The target is an archaeal UPF0033 domain-containing protein, or possibly one domain of it. Its binding site is a largely helical surface with an adjoining loop, where hydrophobic and charged side chains lie close together.

Target sequence: MRADIVVDARYKSCPGPLIMLFETVKGATSRAFIELLATDPDAVSDVKEWVEAVGHEFLRVDVESDVYAIYVKIR

Starting nanobody (VHH) sequence: QLQLVESGGGLVQAGGSMRLSCAASGFSRFNWIGWHRQAPGKQRELVAKIFKTLTEYDDSVKGRFTISRDNTKNTVYLQMNSLKVEDTAVYYCAATTLYDYDEFAYWGQGTQVTVSS

Here is the predicted structure of the unmutated complex.
């Protein structure tokens, strides 16, 4: 299953990945499926806490070759 | 429930220093918090804002002012050094919503800073 939007935040330090996700979510339609790519492990906790705080869905995180693929669905 | 309360303003001589505090009750680490100022006869302008470790400053205050945040106290500070008469203004603490980072939706009552020559 493919994400509707891919946000590439690899090699950015926190809070960079979260800010990029925030910009993407601001423009996204409801129910959009977003894949955020990050290399900073702190991005995982930042994204999870933020999406839960604003009422979106944190789906899962996959790790491959030191890259975190963070999956979020917009409500 | 959501409340922004400024303190620390007052009178200071040019060249002096002053630290403003903003108690940001009910806001999270995901709100941008910023300091704005409004001088007599002028439009309100952004002075500095902070989001986690990211800070941004108006060019007129770079190198003189420092914004910081103490998450244990839910307080944002503005350290103002090398103050100029042109810095005289009412200083407001403001916060964005969790959903829109480019609009400050919540505002404090303001604190007066007066820089005398």
């Amino acid at each position: 299953m493919r994400a509707d939007i891919v946000v590439d935040a690899r090699y950015k330090s926190c809070p960079g990945p979260l800010i990029m996700l925030f910009e993407t979510v601001k423009g996204a339609t409801s129910r959009a499926f977003i894949e955020l790519l990050a290399t900073d492990p702190d991005a995982v906790s930042d994204v999870k806490e933020w999406v839960e705080a604003v009422g979106h869905e944190f789906l899962r995180v996959d790790v491959e070759s030191d890259v975190y693929a963070i999956y979020v669905k917009i409500r | 429930q959501l409340q922004l309360v400024e303190s620390g303003g007052g009178l200071v001589q040019a060249g002096g220093s002053m630290r403003l505090s903003c108690a940001a009750s009910g806001f999270s680490r995901f709100n941008w918090i910023g300091w704005h100022r409004q001088a007599p006869g002028k439009q309100r302008e952004l002075v500095a804002k902070i989001f986690k470790t990211l800070t941004e400053y108006d060019d007129s205050v770079k190198g003189r002012f420092t914004i910081s945040r103490d998450n244990t106290k839910n307080t944002v500070y503005l350290q103002m050094n090398s103050l100029k008469v042109e810095d005289t203004a009412v200083y407001y603490c403001a916060a964005t919503t969790l959903y829109d980072y480019d609009e400050f939706a919540y505002w404090g009552q303001g604190t007066q800073v007066t820089v005398s020559s």

Residues are numbered sequentially along each chain, not by an antibody scheme. The site comprised target loop residues C14 and P15 and helical residues L18, I19, F22, E23, K26, S45, D46, E49, W50 and V54. Every structure and binding outcome described here was computed, not measured.

## Design 1: F30Y

The swap F30Y added a hydroxyl to a binder CDR1 ring that rested against target L18, E49 and W50. Computationally, this binder bound unfavorably compared with the starting design. It could not be placed reliably on the target, perhaps because the hydroxyl was hard to accommodate.

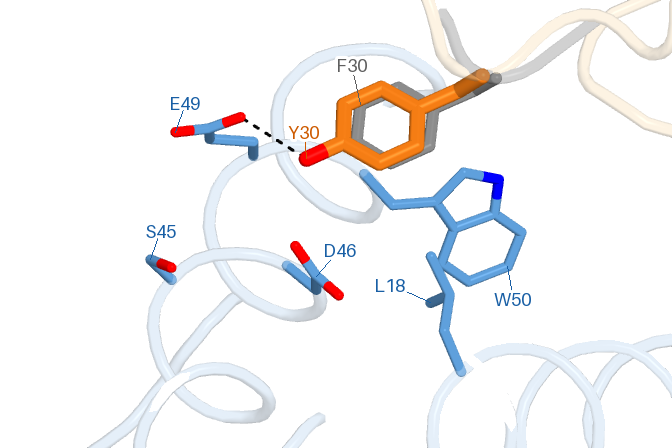
F30Y beside target L18, E49 and W50, with the old side chain gray, the new one orange and target residues blue. The close-ups each come from a single predicted structure, whose polar contacts are dashed; some don't hold up in repeat predictions, and the text doesn't count them.

## Design 2: R29Y, D100N, D102Q

R29Y replaced the CDR1 arginine paired with target D46 and E49, while D100N and D102Q neutralized the CDR3 aspartates paired with target K26. By prediction, these swaps probably impaired binding. No dependable complex emerged. Lost charge pairing was a plausible cause, though no single swap could be blamed.

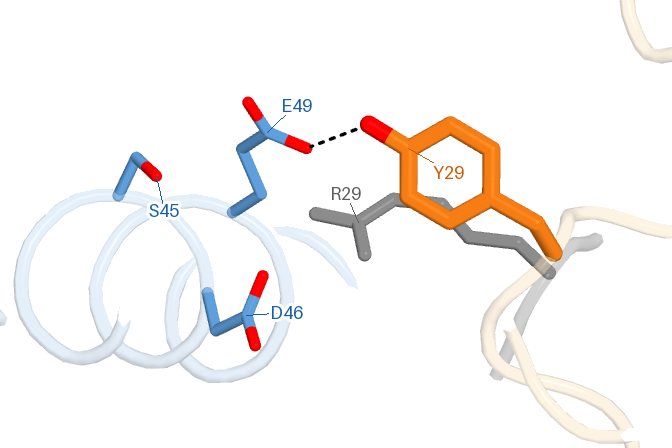
R29Y near target S45, D46 and E49.

## Design 3: F30E, D100I

F30E replaced the ring lying on target L18, E49 and W50, and D100I removed a salt-bridge partner of target K26. The predicted outcome was a loss of binding, so the starting design remained the reference. The geometry was uncertain, but a glutamate would presumably suit neither the hydrophobic patch nor nearby target E49.

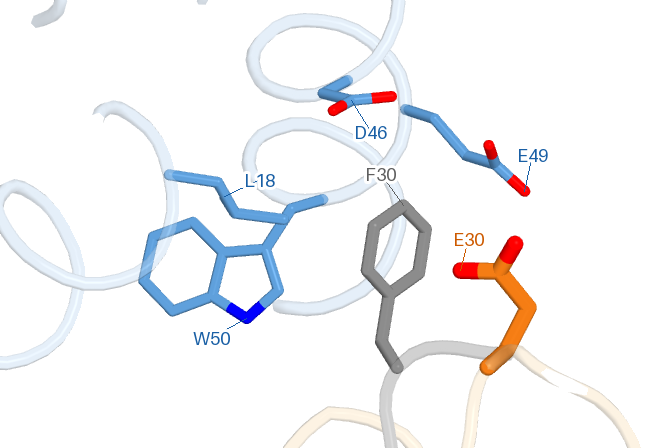
F30E among target L18, D46, E49 and W50.

## Design 4: W32F, Y99A, D102Y

W32F changed a CDR1 residue with no steady target contact. In CDR3, Y99A removed a ring touching target V54, and D102Y replaced an aspartate paired with target K26. With these swaps, the modelled binder appeared to bind more tightly, and it became the best design so far.

Binder F32 now met target I19 and F22, and binder Y102 lay against target K26. Binder L54 also reached target I19, whereas binder L98 and A99 no longer packed against target V54. Broader hydrophobic contact may have outweighed these losses, but the swaps were not tested separately.

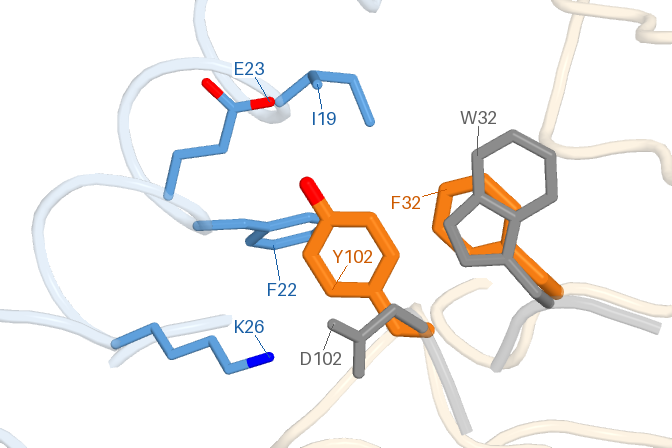
D102Y and W32F with target I19, F22, E23 and K26.

## Design 5: F51V, Y102Q

F51V shrank a CDR2 residue covering target P15, L18, I19 and F22, and Y102Q removed the ring beside target K26. Basically, the pair pushed predicted binding downward. No reliable arrangement was found, and the loss of aromatic surface was only a possible explanation.

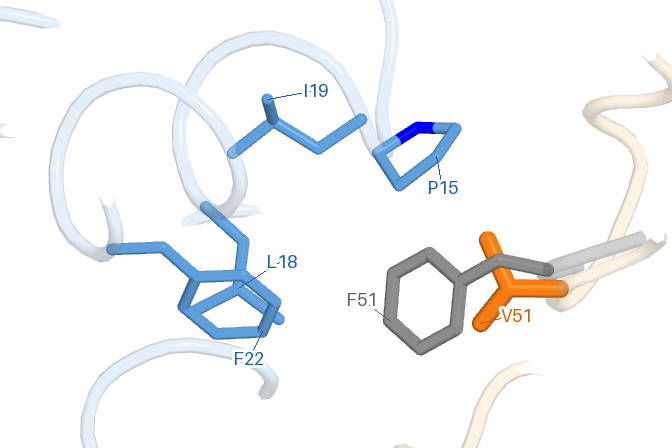
F51V facing target P15, L18, I19 and F22.

## Design 6: R29S

R29S removed the arginine that formed salt bridges with target D46 and E49. Computationally, this binder bound comparably to the best design so far, and the swap was not kept. The serine made no lasting contact, suggesting that those bridges added little, as is common for charge pairs exposed to water.

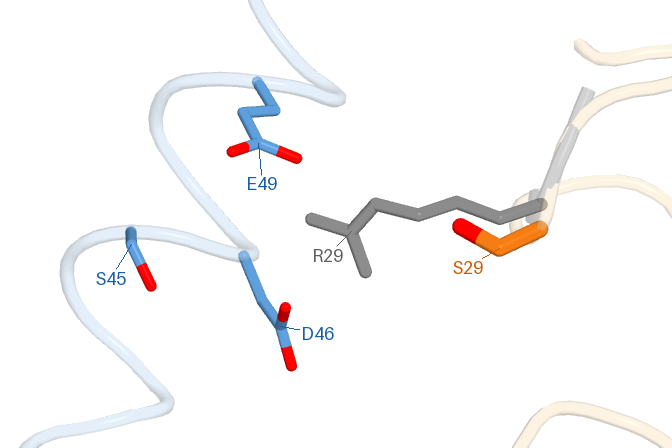
R29S beside target S45, D46 and E49.

## Design 7: L54T

L54T put a smaller, polar residue in place of the CDR2 leucine touching target I19. The modelling indicated that it probably impaired binding. The threonine touched target P15 instead and likely offered this hydrophobic area less nonpolar surface.

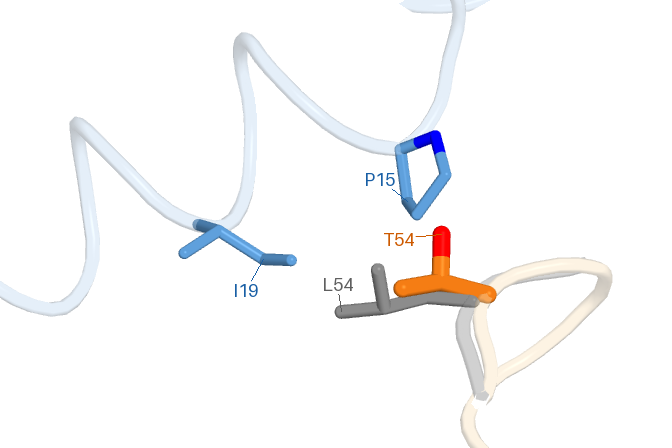
L54T with target P15 and I19.

## Design 8: R29Y, F32L, Y102F

R29Y removed the charge facing target D46 and E49, F32L replaced the ring on target I19 and F22, and Y102F deleted the hydroxyl from the ring on target K26. The computed outcome was a large loss of binding. No trustworthy complex was available to explain it. Since R29S had been tolerated, loss of the arginine alone seemed an unlikely cause.

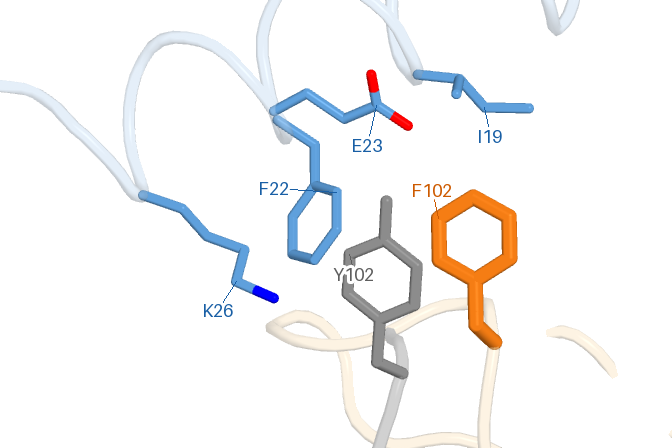
Y102F near target I19, F22, E23 and K26.

## Design 9: Y102K

Y102K exchanged the tyrosine resting on target K26 for lysine. With this swap, the binder was predicted to bind less tightly. Its placement was unresolved, but repulsion from target K26, loss of the ring, or both could have been responsible.

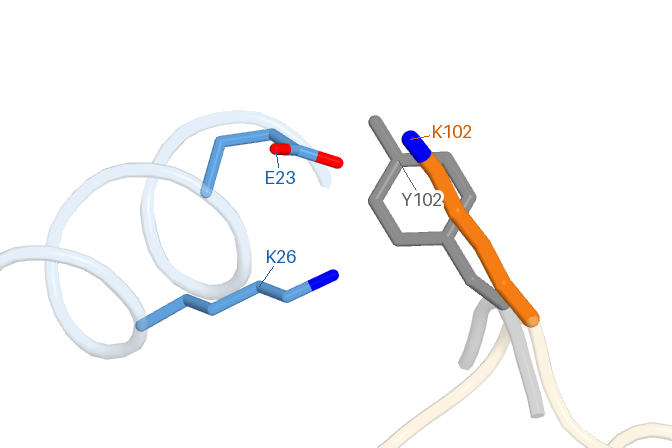
Y102K beside target E23 and K26.

## Design 10: F51Y, Y102R

F51Y added a hydroxyl to the ring covering target P15, L18, I19 and F22, and Y102R replaced the tyrosine against target K26. Together they pushed computed binding sharply downward. No convincing pose was obtained. A polar group in a hydrophobic patch and a positive charge near target K26 may both have been costly.

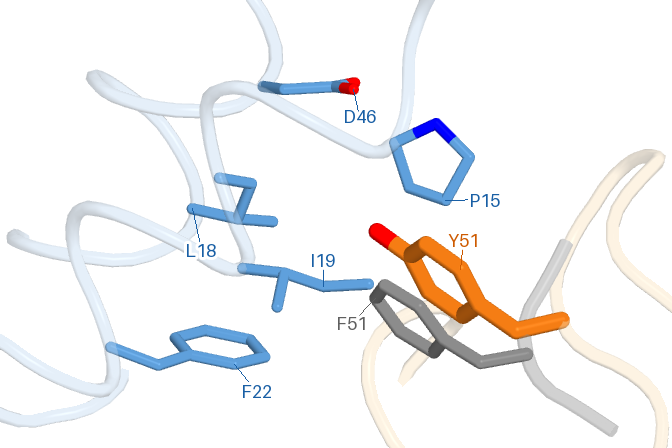
F51Y among target P15, L18, I19, F22 and D46.

## Design 11: Y101H

Y101H changed a CDR3 tyrosine that touched target I19, F22 and E23 and hydrogen-bonded to the last. Computationally, this binder bound favorably compared with design 4 and replaced it as the best design so far.

The histidine kept the hydrogen bond and the packing on target F22 and E23 but left I19, while binder Y102 came away from target K26. The smaller ring may have fitted more easily, although the contacts did not explain the gain.

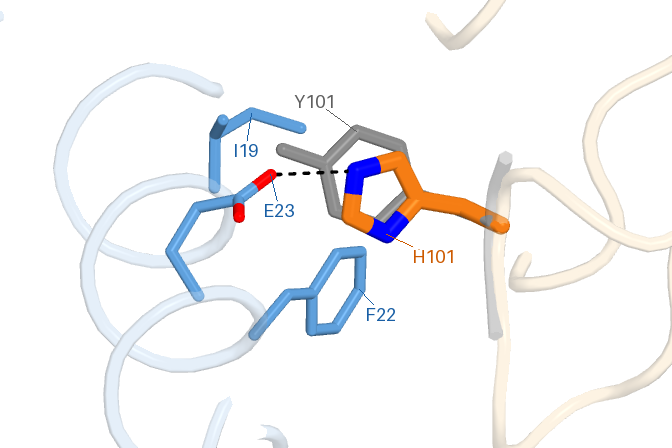
Y101H facing target I19, F22 and E23.

## Design 12: L98V, Y102W

L98V shortened a CDR3 residue whose backbone hydrogen-bonded to target W50. Y102W enlarged a residue that now packed against and hydrogen-bonded to target E23. By prediction, the pair probably weakened binding.

The hydrogen bonds survived, and the valine reached target V54. However, packing was lost between binder position 102 and target E23, binder F30 and target D46, and binder K52 and target C14, suggesting a less snug fit overall.

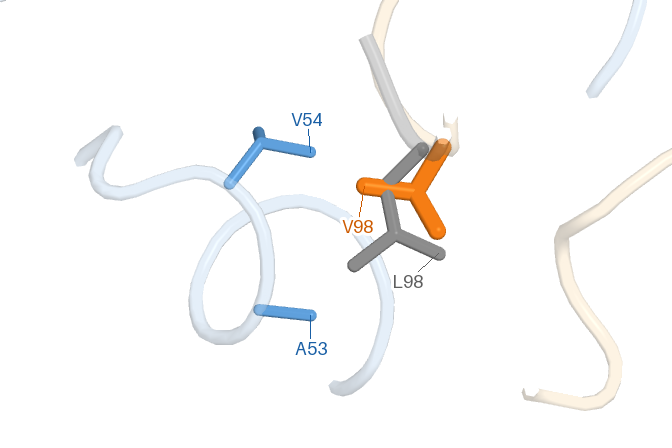
L98V beside target A53 and V54.

## Design 13: T53K

T53K replaced a CDR2 threonine that only grazed target C14 and P15. The predicted outcome was no real change in binding, and the swap was set aside. The lysine merely brushed target C14, consistent with a peripheral position.

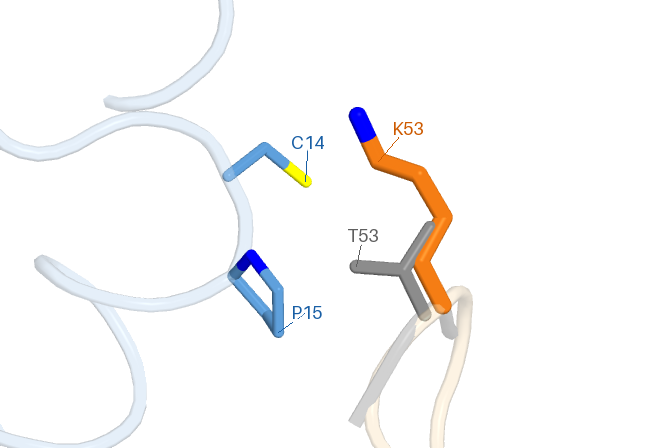
T53K near target C14 and P15.

## Design 14: K52M, H101F

K52M replaced a CDR2 lysine that touched target C14 and P15 and paired with target D46. H101F replaced the histidine on target F22 and E23. With these swaps, the modelled binder appeared to bind far more tightly, making it the best design so far.

The methionine retained only target P15. The phenylalanine gave up the hydrogen bond to target E23 and settled against target L18, I19, F22 and W50. Binder D100 and Y102 gained contact with target F22 as binder F32 and F51 lost it. Fuller burial of the hydrophobic patch likely outweighed the lost polar bonds, though neither swap was isolated.

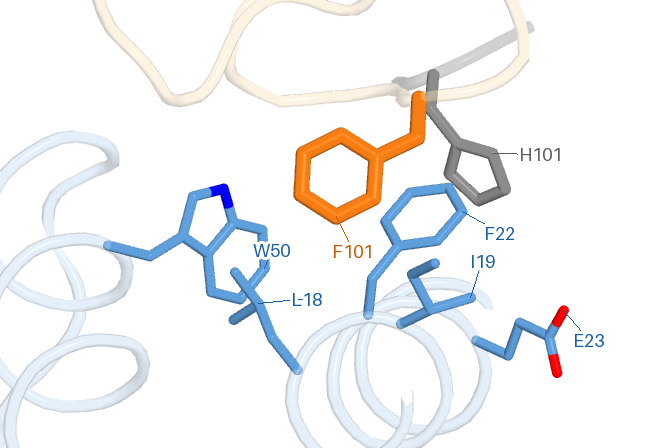
H101F among target L18, I19, F22, E23 and W50.

## Design 15: L54Y, F101P, Y102D

L54Y enlarged the leucine now on target P15, F101P removed the ring on target L18, I19, F22 and W50, and Y102D replaced the tyrosine contacting target F22 and E23. Overall, the swaps pushed predicted binding downward.

Binder Y54 reached target I19 and binder D102 paired with target K26, but the proline touched only target F22. That target residue regained binder F32 and F51 and lost binder D100. The new contacts apparently did not offset the reduced aromatic packing by CDR3.

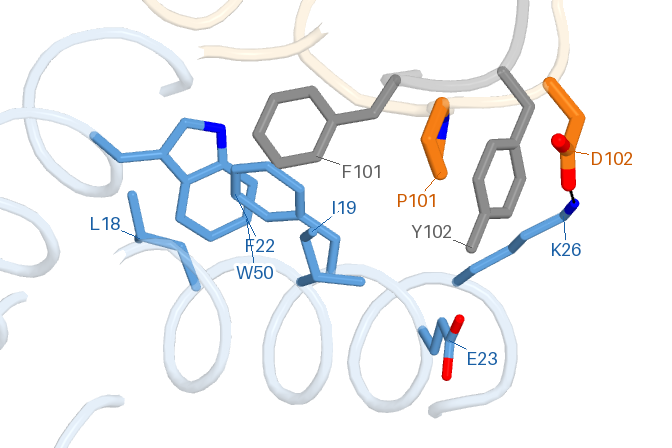
F101P and Y102D with target L18, I19, F22, E23, K26 and W50.

## Design 16: A99I

A99I enlarged a CDR3 alanine that scarcely reached target F22, W50 and V54. Computationally, this binder bound comparably to the best design so far, and the swap was not adopted. The isoleucine packed against target V54, a contact that seemed to add little.

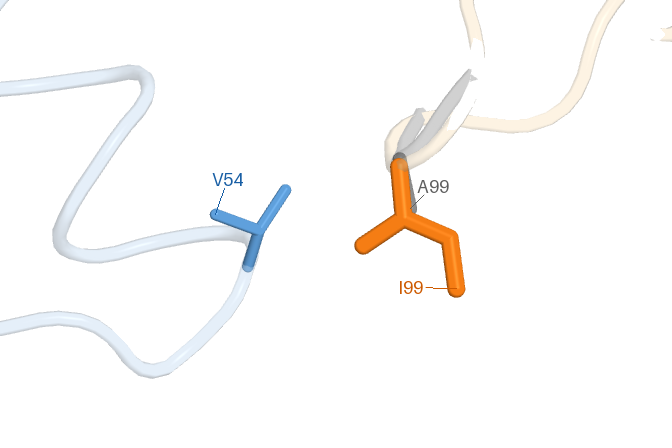
A99I beside target V54.

## The best design and the target's preferences

Design 14 was the best overall, with predicted binding far better than that of the start. It carried W32F, K52M, Y99A, Y101F (by way of histidine) and D102Y, and its interface was modelled with confidence.

Final sequence: QLQLVESGGGLVQAGGSMRLSCAASGFSRFNFIGWHRQAPGKQRELVAKIFMTLTEYDDSVKGRFTISRDNTKNTVYLQMNSLKVEDTAVYYCAATTLADFYEFAYWGQGTQVTVSS

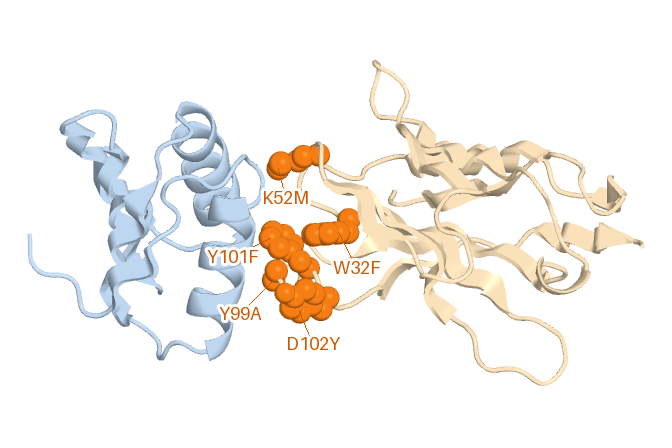
The final complex, with the target pale blue, the binder pale orange and side chains that differ from the start as orange spheres.

The predictions favored covering the target's hydrophobic patch of P15, L18, I19, F22 and W50 with phenylalanines at binder positions 30, 51 and 101, supported by nonpolar M52 and L54 and accompanied by F32. At the charged edge, the favored design paired binder D100 with target K26, while binder Y102 offered a ring to target F22 and a hydrogen bond to target E23. Binder positions 29, 53 and 99 each tolerated the single swap tested.

The predictions disfavored tyrosine at binder position 30, threonine at 54 and lysine at 102. Less certainly, because these swaps came in combinations, they argued against an acid at binder position 30, a smaller or hydroxyl-bearing residue at 51, proline at 101, and giving up F32, D100 or Y102.